Student: The target is a DUF4440 domain-containing protein from an unclassified Pseudonocardia.

Target sequence: MVMNPTLADPSPGAALIHALAGADRDAARGLLAPDLVFRALLPPLVVELDDRERVLDLLAGWFPPGGVEELEEVGSGTVLDRHRVSYRVRWHDAAGDRFVFEQQAYYDVGDAGITWMHLLCTGHRSLPEKGER

Starting minibinder: MDPSYEGYESMMRLIRKYDPDGLLEAFLVAEEVVDLSEFSSPEEKAAAMLKALEEKAEELRRAR

The two are predicted to dock like this:
């Protein structure tokens, strides 16, 4: 089956985020090169990983199964000739406490999928009441 | 692993102040000038990156 890439194919970054939000690890894995290089700026620390399964563990931890309430403002495009993706996630933990975070990333794609990704994360903010931004 | 509330507010301030495309461009440029190997901990790396990120974002904003 051959996809026509000029006819509304979703970006690999957006596809990755939708797969993660839907807890579809196999789909997410298929979008990442096995030896991708990953960096995330999480405001209190930098995380650096070079293993697809470790990256999936980290990313899946931010999209808890059954807890994602909204995946919103998903955007894709380019930044300085690099691919980009951005999104905002509202979720709750097993205790029902609600949180929000936002992420932006730039990344590159090779034959085996995303070959590197550098990501900004706002960190998680508690949402004591619905409607808080 | 959940980042701290203080980290959240710092990053949200940058996102509210700068255009999202401009902020990600600033991140890309900041990563070109910061040598993370000069720092001994993930927290020191983050502090250095946040400082460079804000500096570059301000430069891009003023160039408009």
């Amino acid at each position: 089956m051959v996809m026509n890439p000029t006819l509304a194919d979703p970006s690999p970054g957006a596809a990755l985020i939708h797969a993660l939000a839907g807890a579809d690890r196999d789909a997410a894995r298929g979008l990442l090169a096995p030896d991708l290089v990953f960096r995330a700026l999480l405001p209190p620390l930098v995380v650096e990983l070079d293993d697809r399964e470790r990256v999936l563990d980290l990313l899946a931890g931010w999209f808890p199964p059954g807890g994602v309430e909204e995946l919103e403002e998903v955007g894709s495009g380019t930044v300085l000739d690099r691919h980009r993706v951005s999104y905002r996630v509202r979720w709750h933990d097993a205790a029902g406490d609600r949180f929000v975070f936002e992420q932006q990333a730039y990344y590159d794609v090779g034959d085996a999928g995303i070959t590197w990704m550098h990501l900004l994360c706002t960190g998680h903010r508690s949402l004591p009441e619905k409607g808080e931004r | 692993m959940d980042p701290s509330y203080e980290g959240y507010e710092s990053m949200m301030r940058l996102i509210r102040k700068y255009d999202p495309d401009g902020l990600l461009e600033a991140f890309l440029v900041a990563e070109e000038v910061v040598d993370l190997s000069e720092f001994s901990s993930p927290e020191e790396k983050a502090a250095a990156m946040l400082k460079a990120l804000e500096e570059k974002a301000e430069e891009l904003r003023r160039a408009r």

Nothing here comes from an assay; all structures and effects on binding are a model's predictions.

Which should bind more tightly, the F27K variant or the starting binder, our working design?

Tutor: The working design, by a wide predicted margin. F27, on binder helix 2, rests against target strand residues L41, Y106, H118, L119 and L120. With lysine, the binder cannot be placed reliably, probably because a charge suits this largely nonpolar patch poorly.

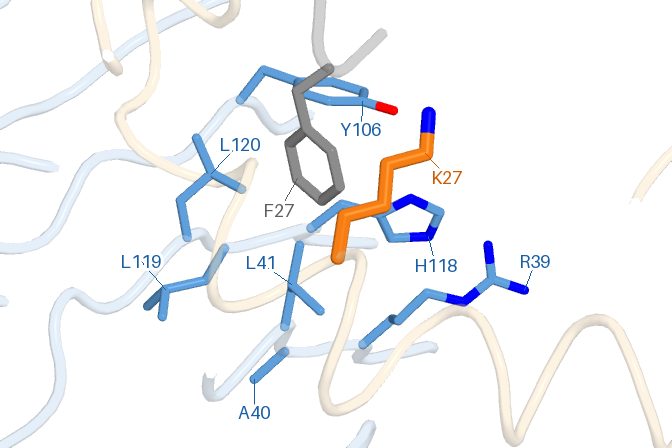
F27K overlaid on the earlier pose, with the old side chain gray, the new one orange, and target residues including L41, Y106 and L120 blue. Here and below, any dashes link polar atoms that lie close in one sampled model; only those that persist from model to model count as bonds in the text.

Student: Is a design with L28V, P42F and A46I likely to gain or lose affinity?

Tutor: Likely to lose a great deal. Binder L28 touches target L80, R82 and Y106. On helix 3, P42 and A46 meet target L45, and P42 forms a backbone hydrogen bond with target V46. The variant has no dependable pose, and no single mutation can be blamed.

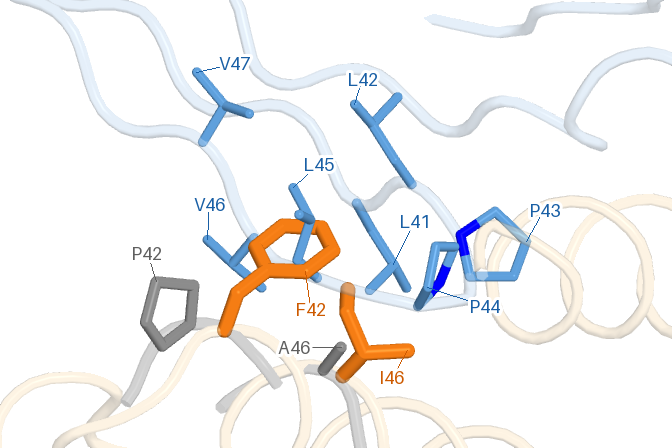
P42F and A46I overlaid on the earlier pose, beside target L41 through V47.

Student: I'm worried M1I with L23E might wreck binding. Should I be?

Tutor: Yes, binding is predicted to worsen sharply. Binder M1 only grazes target L45, whereas L23 on helix 2 leans on target L120. A carboxylate beside that leucine seems the likelier problem, though the variant's placement is too uncertain to tell.

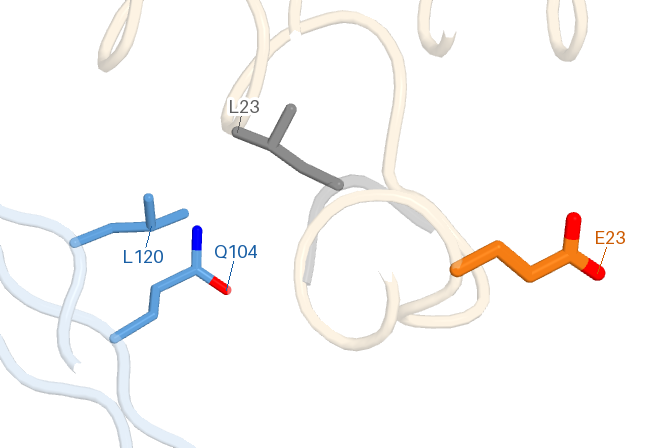
L23E overlaid on the earlier pose, near target Q104 and L120.

Student: Should L28Y with E31I be avoided?

Tutor: Yes, predicted binding drops steeply. Binder E31, on helix 2, makes a salt bridge with target R39 and hydrogen bonds to Y106 and H118. Isoleucine merely rests against R39 and H118. The new Y28 hydrogen bonds to target R82, apparently without making up the loss.

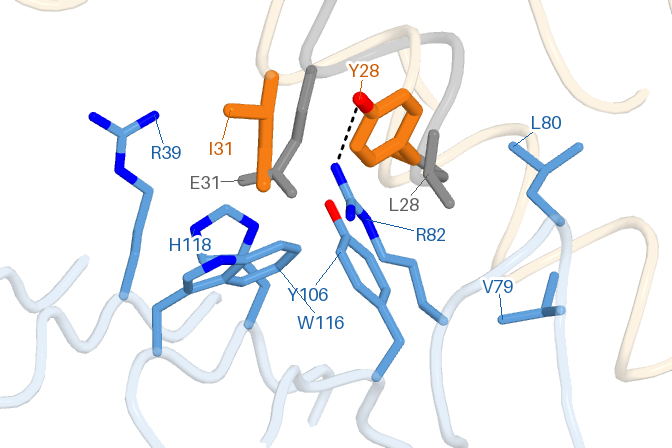
L28Y and E31I with target R39, R82, Y106 and H118.

Student: Do Y8F, E9P and D21E make this binder stickier?

Tutor: Yes, it is predicted to be stickier, and this becomes the working design. On helix 1, F8 keeps only target T122 and G123 of tyrosine's partners, and P9 gives up a faint contact with target R125. Binder E21 retains the salt bridge to target R84 and adds packing there. Binder I15 now reaches target E102 and Q104, and binder P20 reaches target S86. The credit cannot be divided.

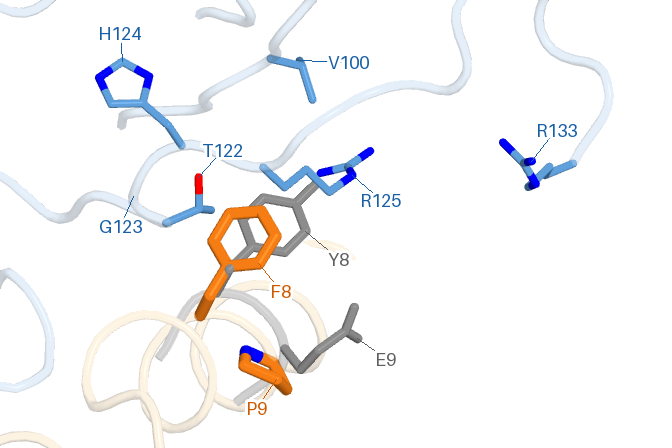
Y8F and E9P beside target T122 through R125.

Student: Briefly, how does L23T fare against this working design?

Tutor: Far worse, in the prediction. Threonine loses leucine's contact with target L120 and only brushes Q104. Together with the glutamate variant, this suggests the position needs a nonpolar side chain with enough reach.

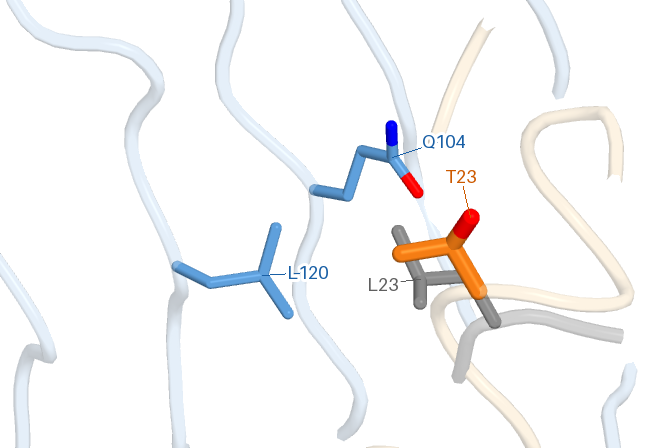
L23T with target Q104 and L120.

Student: Compare E31K plus P42M with the working design. Which binds more tightly?

Tutor: The working design is predicted to, by far. Binder K31 finds a salt bridge with target E48, but puts a positive charge near R39 and loses glutamate's hydrogen bonds. Binder M42 lies against target L45 and V46, without the earlier backbone bond. Either loss could matter.

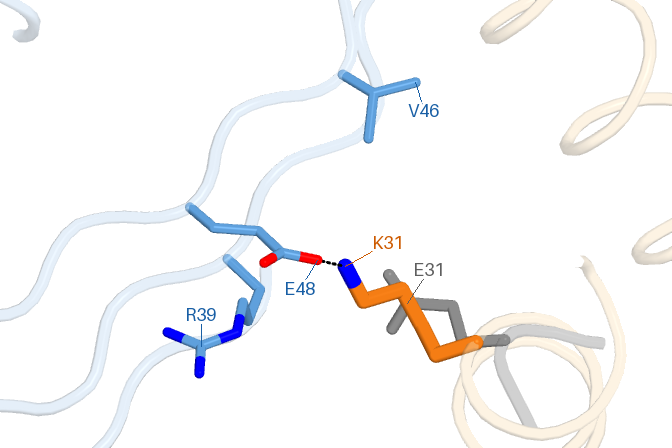
E31K near target R39, V46 and E48, with the old binder overlaid on the new pose.

Student: Would you expect L28F to gain or lose affinity?

Tutor: Likely neither; predicted affinity holds. Leucine and phenylalanine both contact target L80 and Y106, so the ring seems to fit without adding anything. The working design keeps leucine.

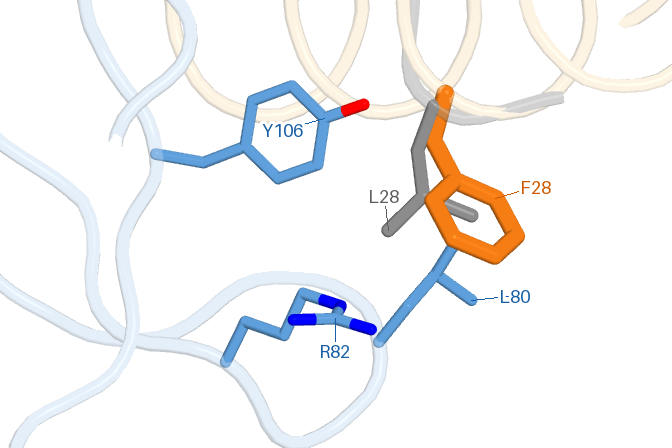
L28F with target L80, R82 and Y106.

Student: Should I worry about M11Y with P20T?

Tutor: Yes, binding is predicted to worsen. On helix 1, Y11 gains a hydrogen bond to the backbone of target C121 but loses methionine's contact with L41. Binder T20 bonds to target Q104 but leaves S86, while binder I15 loses target E102 and Q104. The new bonds may not repay the lost packing.

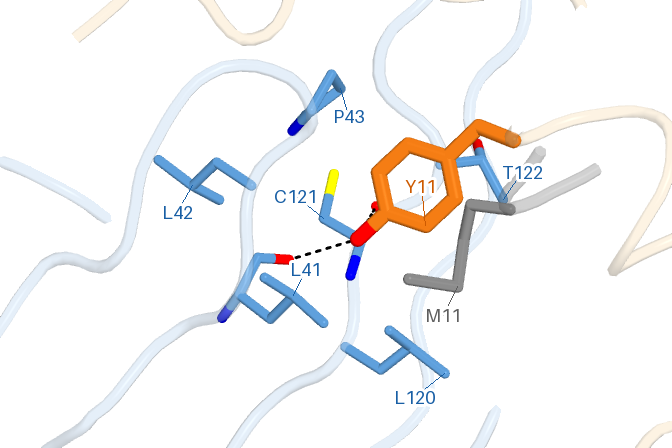
M11Y among target L41, P43, L120, C121 and T122.

Student: Is L53Y a mutation to avoid?

Tutor: Yes, computed binding falls heavily. L53, on binder helix 3, sits against target L120, and with tyrosine no reliable pose emerges. Perhaps the larger, hydroxyl-bearing ring crowds this spot.

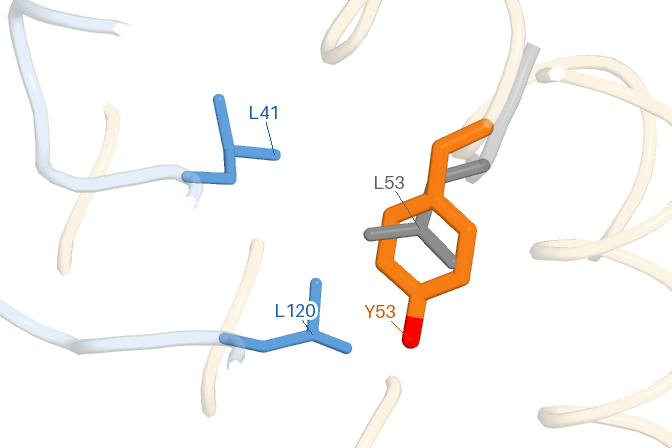
L53Y near target L41 and L120.

Student: Does F8Y with A46Q make the binder stickier?

Tutor: No, it is modelled as less sticky. Binder Y8 trades target T122 and G123 for P43. Where alanine touches only target L45, Q46 adds L41, P43 and P44, plus hydrogen bonds to the target backbone. Binder M11 and P20 lose contacts, however, which may offset those gains.

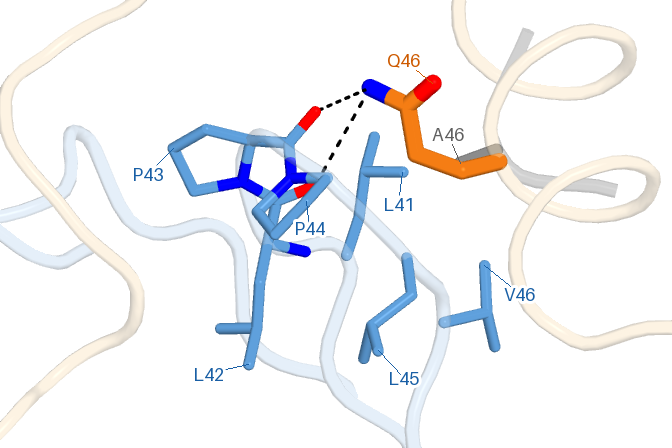
A46Q alongside target L41 through V46.

Student: How does the design with P42Q and E43L fare?

Tutor: It is predicted to fare much worse. Binder P42's backbone bond to target V46 disappears, as does binder E43's light touch on target P44 and L45. Neither replacement makes a lasting contact, and the binder shifts. Proline's rigidity may help position helix 3.

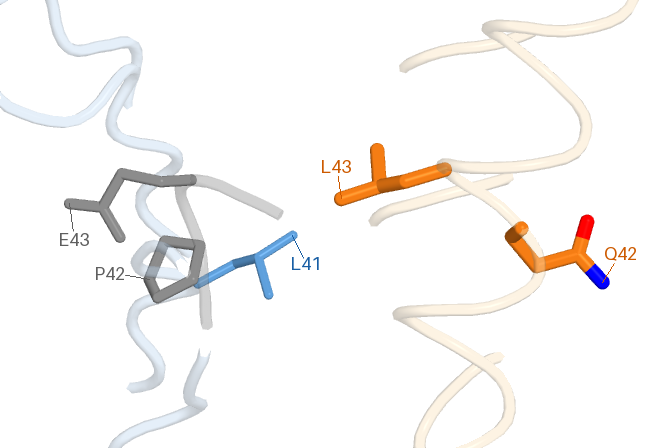
P42Q and E43L with target L41, the old binder overlaid on the new pose.

Student: Which binds more tightly, the working design or a variant with F8Y and E31A?

Tutor: The working design, with a large predicted lead. Binder Y8 keeps target T122 and swaps G123 for R125. A31 still touches target R39 but cannot supply glutamate's salt bridge or hydrogen bonds, a plausible cost given the earlier replacements there.

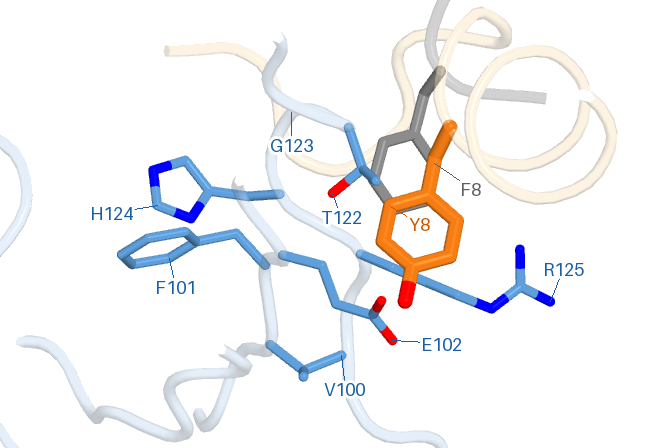
F8Y with target V100, E102, T122 and R125.

Student: Is M49I likely to raise or lower affinity?

Tutor: The prediction is lower affinity. M49, on binder helix 3, presses against target L41, while isoleucine only skims L41 and V46. The shorter, branched side chain probably lacks methionine's reach.

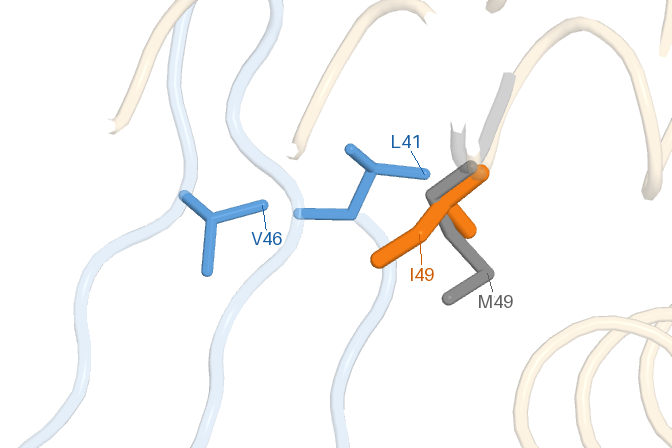
M49I beside target L41 and V46.

Student: Might L24K with L50F wreck binding?

Tutor: Yes, a severe loss is predicted, with no trustworthy pose. L24, on binder helix 2, nestles among target V79, R84, Q104 and A105, whereas binder L50 hardly reaches target L41. Lysine beside R84 could be repulsive, though the added phenylalanine may contribute.

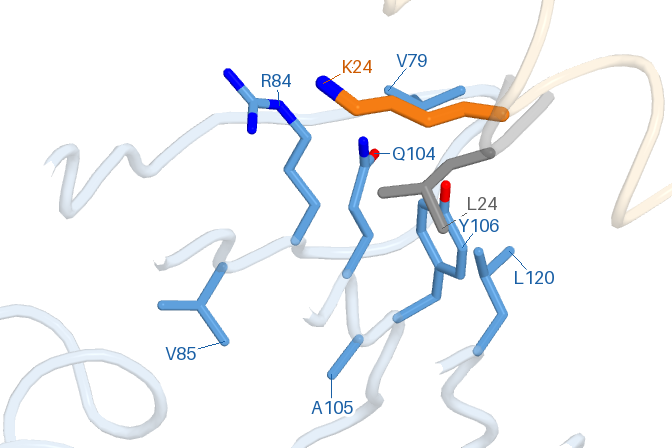
L24K among target V79, R84, Q104 and A105.

Student: Should the combination of F8Y, E31Y and L36H be avoided?

Tutor: Yes, modelled binding drops. Binder Y8 touches only target T122. Y31 hydrogen bonds to target R39 without the salt bridge, and H36, in a binder loop, loses leucine's contact with that arginine. A looser hold on R39 may be responsible.

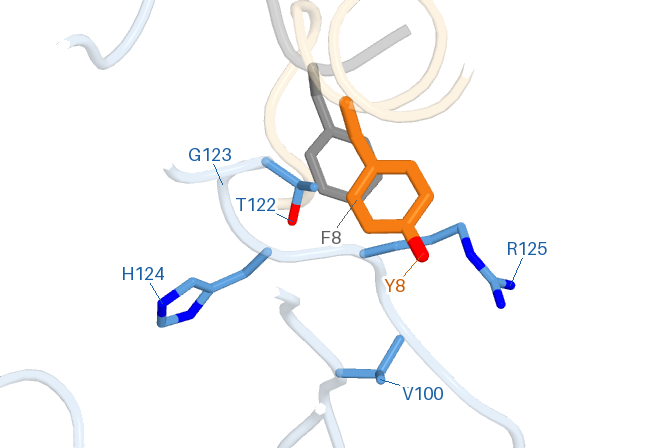
F8Y near target V100 and T122 through R125.

Student: Does A46F make the binder stickier?

Tutor: Yes, stickier by prediction, and it joins the working design. Alanine meets only target L45, while phenylalanine spreads over L41, P43, P44, L45 and V46. The pose shifts, and binder P20 gains a backbone hydrogen bond to target Y106. A flat ring seems to suit this nonpolar stretch. Isoleucine and glutamine appear here only alongside other mutations, so their own effects are unclear.

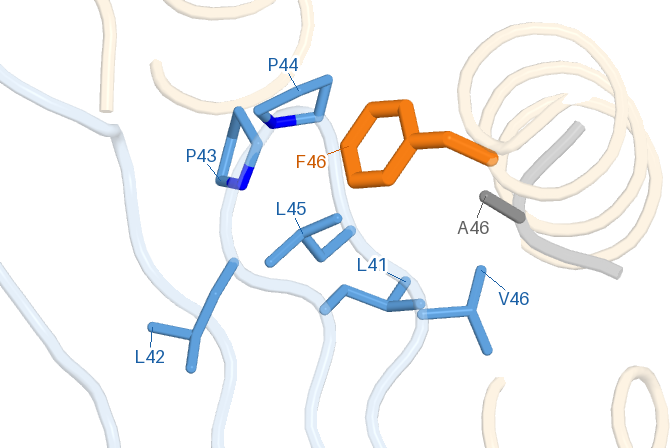
A46F alongside target L41 through V46.

Student: How does G7W with F8Y fare?

Tutor: Better, according to the prediction, and both carry forward. Binder G7 scarcely meets target T122, whereas tryptophan lies against target P43 and P44; aromatic rings often pair well with prolines. Binder Y8 adds a hydrogen bond to target R125, and binder D2 gains one to target H124. Tyrosine at position 8 also occurs in losing designs, and neither mutation is tested alone.

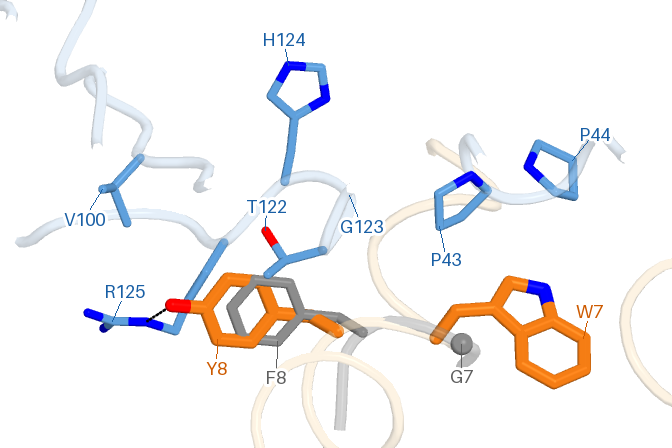
G7W and F8Y with target P43, P44, H124 and R125.

Student: Compare D2H plus E25D with the working design. Which is tighter?

Tutor: The working design is predicted to be much tighter. Binder H2 touches target H124 without aspartate's hydrogen bond. On helix 2, the shorter D25 only grazes target V79 and L80, where glutamate rests on L80. Binder P20 also loses its bond to target Y106. These losses may add up, even though binder E31 regains a salt bridge to target R39.

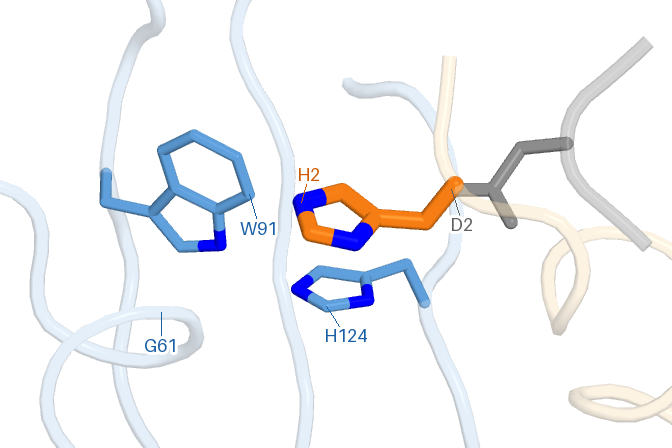
D2H with target G61, W91 and H124.

Student: Which design comes out best overall?

Tutor: The one carrying G7W, E9P, D21E and A46F, with position 8 back at tyrosine. It is predicted to bind far better than the start, with a confidently modelled interface.

Final sequence: MDPSYEWYPSMMRLIRKYDPEGLLEAFLVAEEVVDLSEFSSPEEKFAAMLKALEEKAEELRRAR

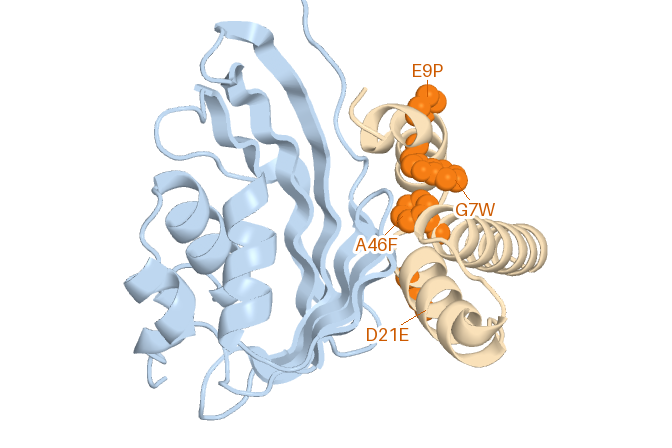
The final complex, with the target pale blue, the binder pale orange, and side chains that differ from the start as orange spheres.

Student: So what does this target want from a binder?

Tutor: The predictions favor nonpolar side chains over the target's strands: binder L23 and F27 on target L120, binder L24 on target V79 and Y106, and a long M49 on target L41. Binder position 28 accepts leucine or phenylalanine. They also favor aromatic rings at the target's P43 and P44 loop, most clearly binder F46 and possibly W7.

Around that core, the favored design keeps binder E31 beside target R39 and H118, and binder D2 and Y8 hydrogen bonded to target H124 and R125, though the evidence for these comes from combined mutations.

The predictions argue against charges at binder positions 23, 24 and 27, shorter side chains at 23 and 49, and tyrosine at 53. Every design replacing binder E31 or P42 also loses ground, and new hydrogen bonds seem a poor trade when established packing is lost.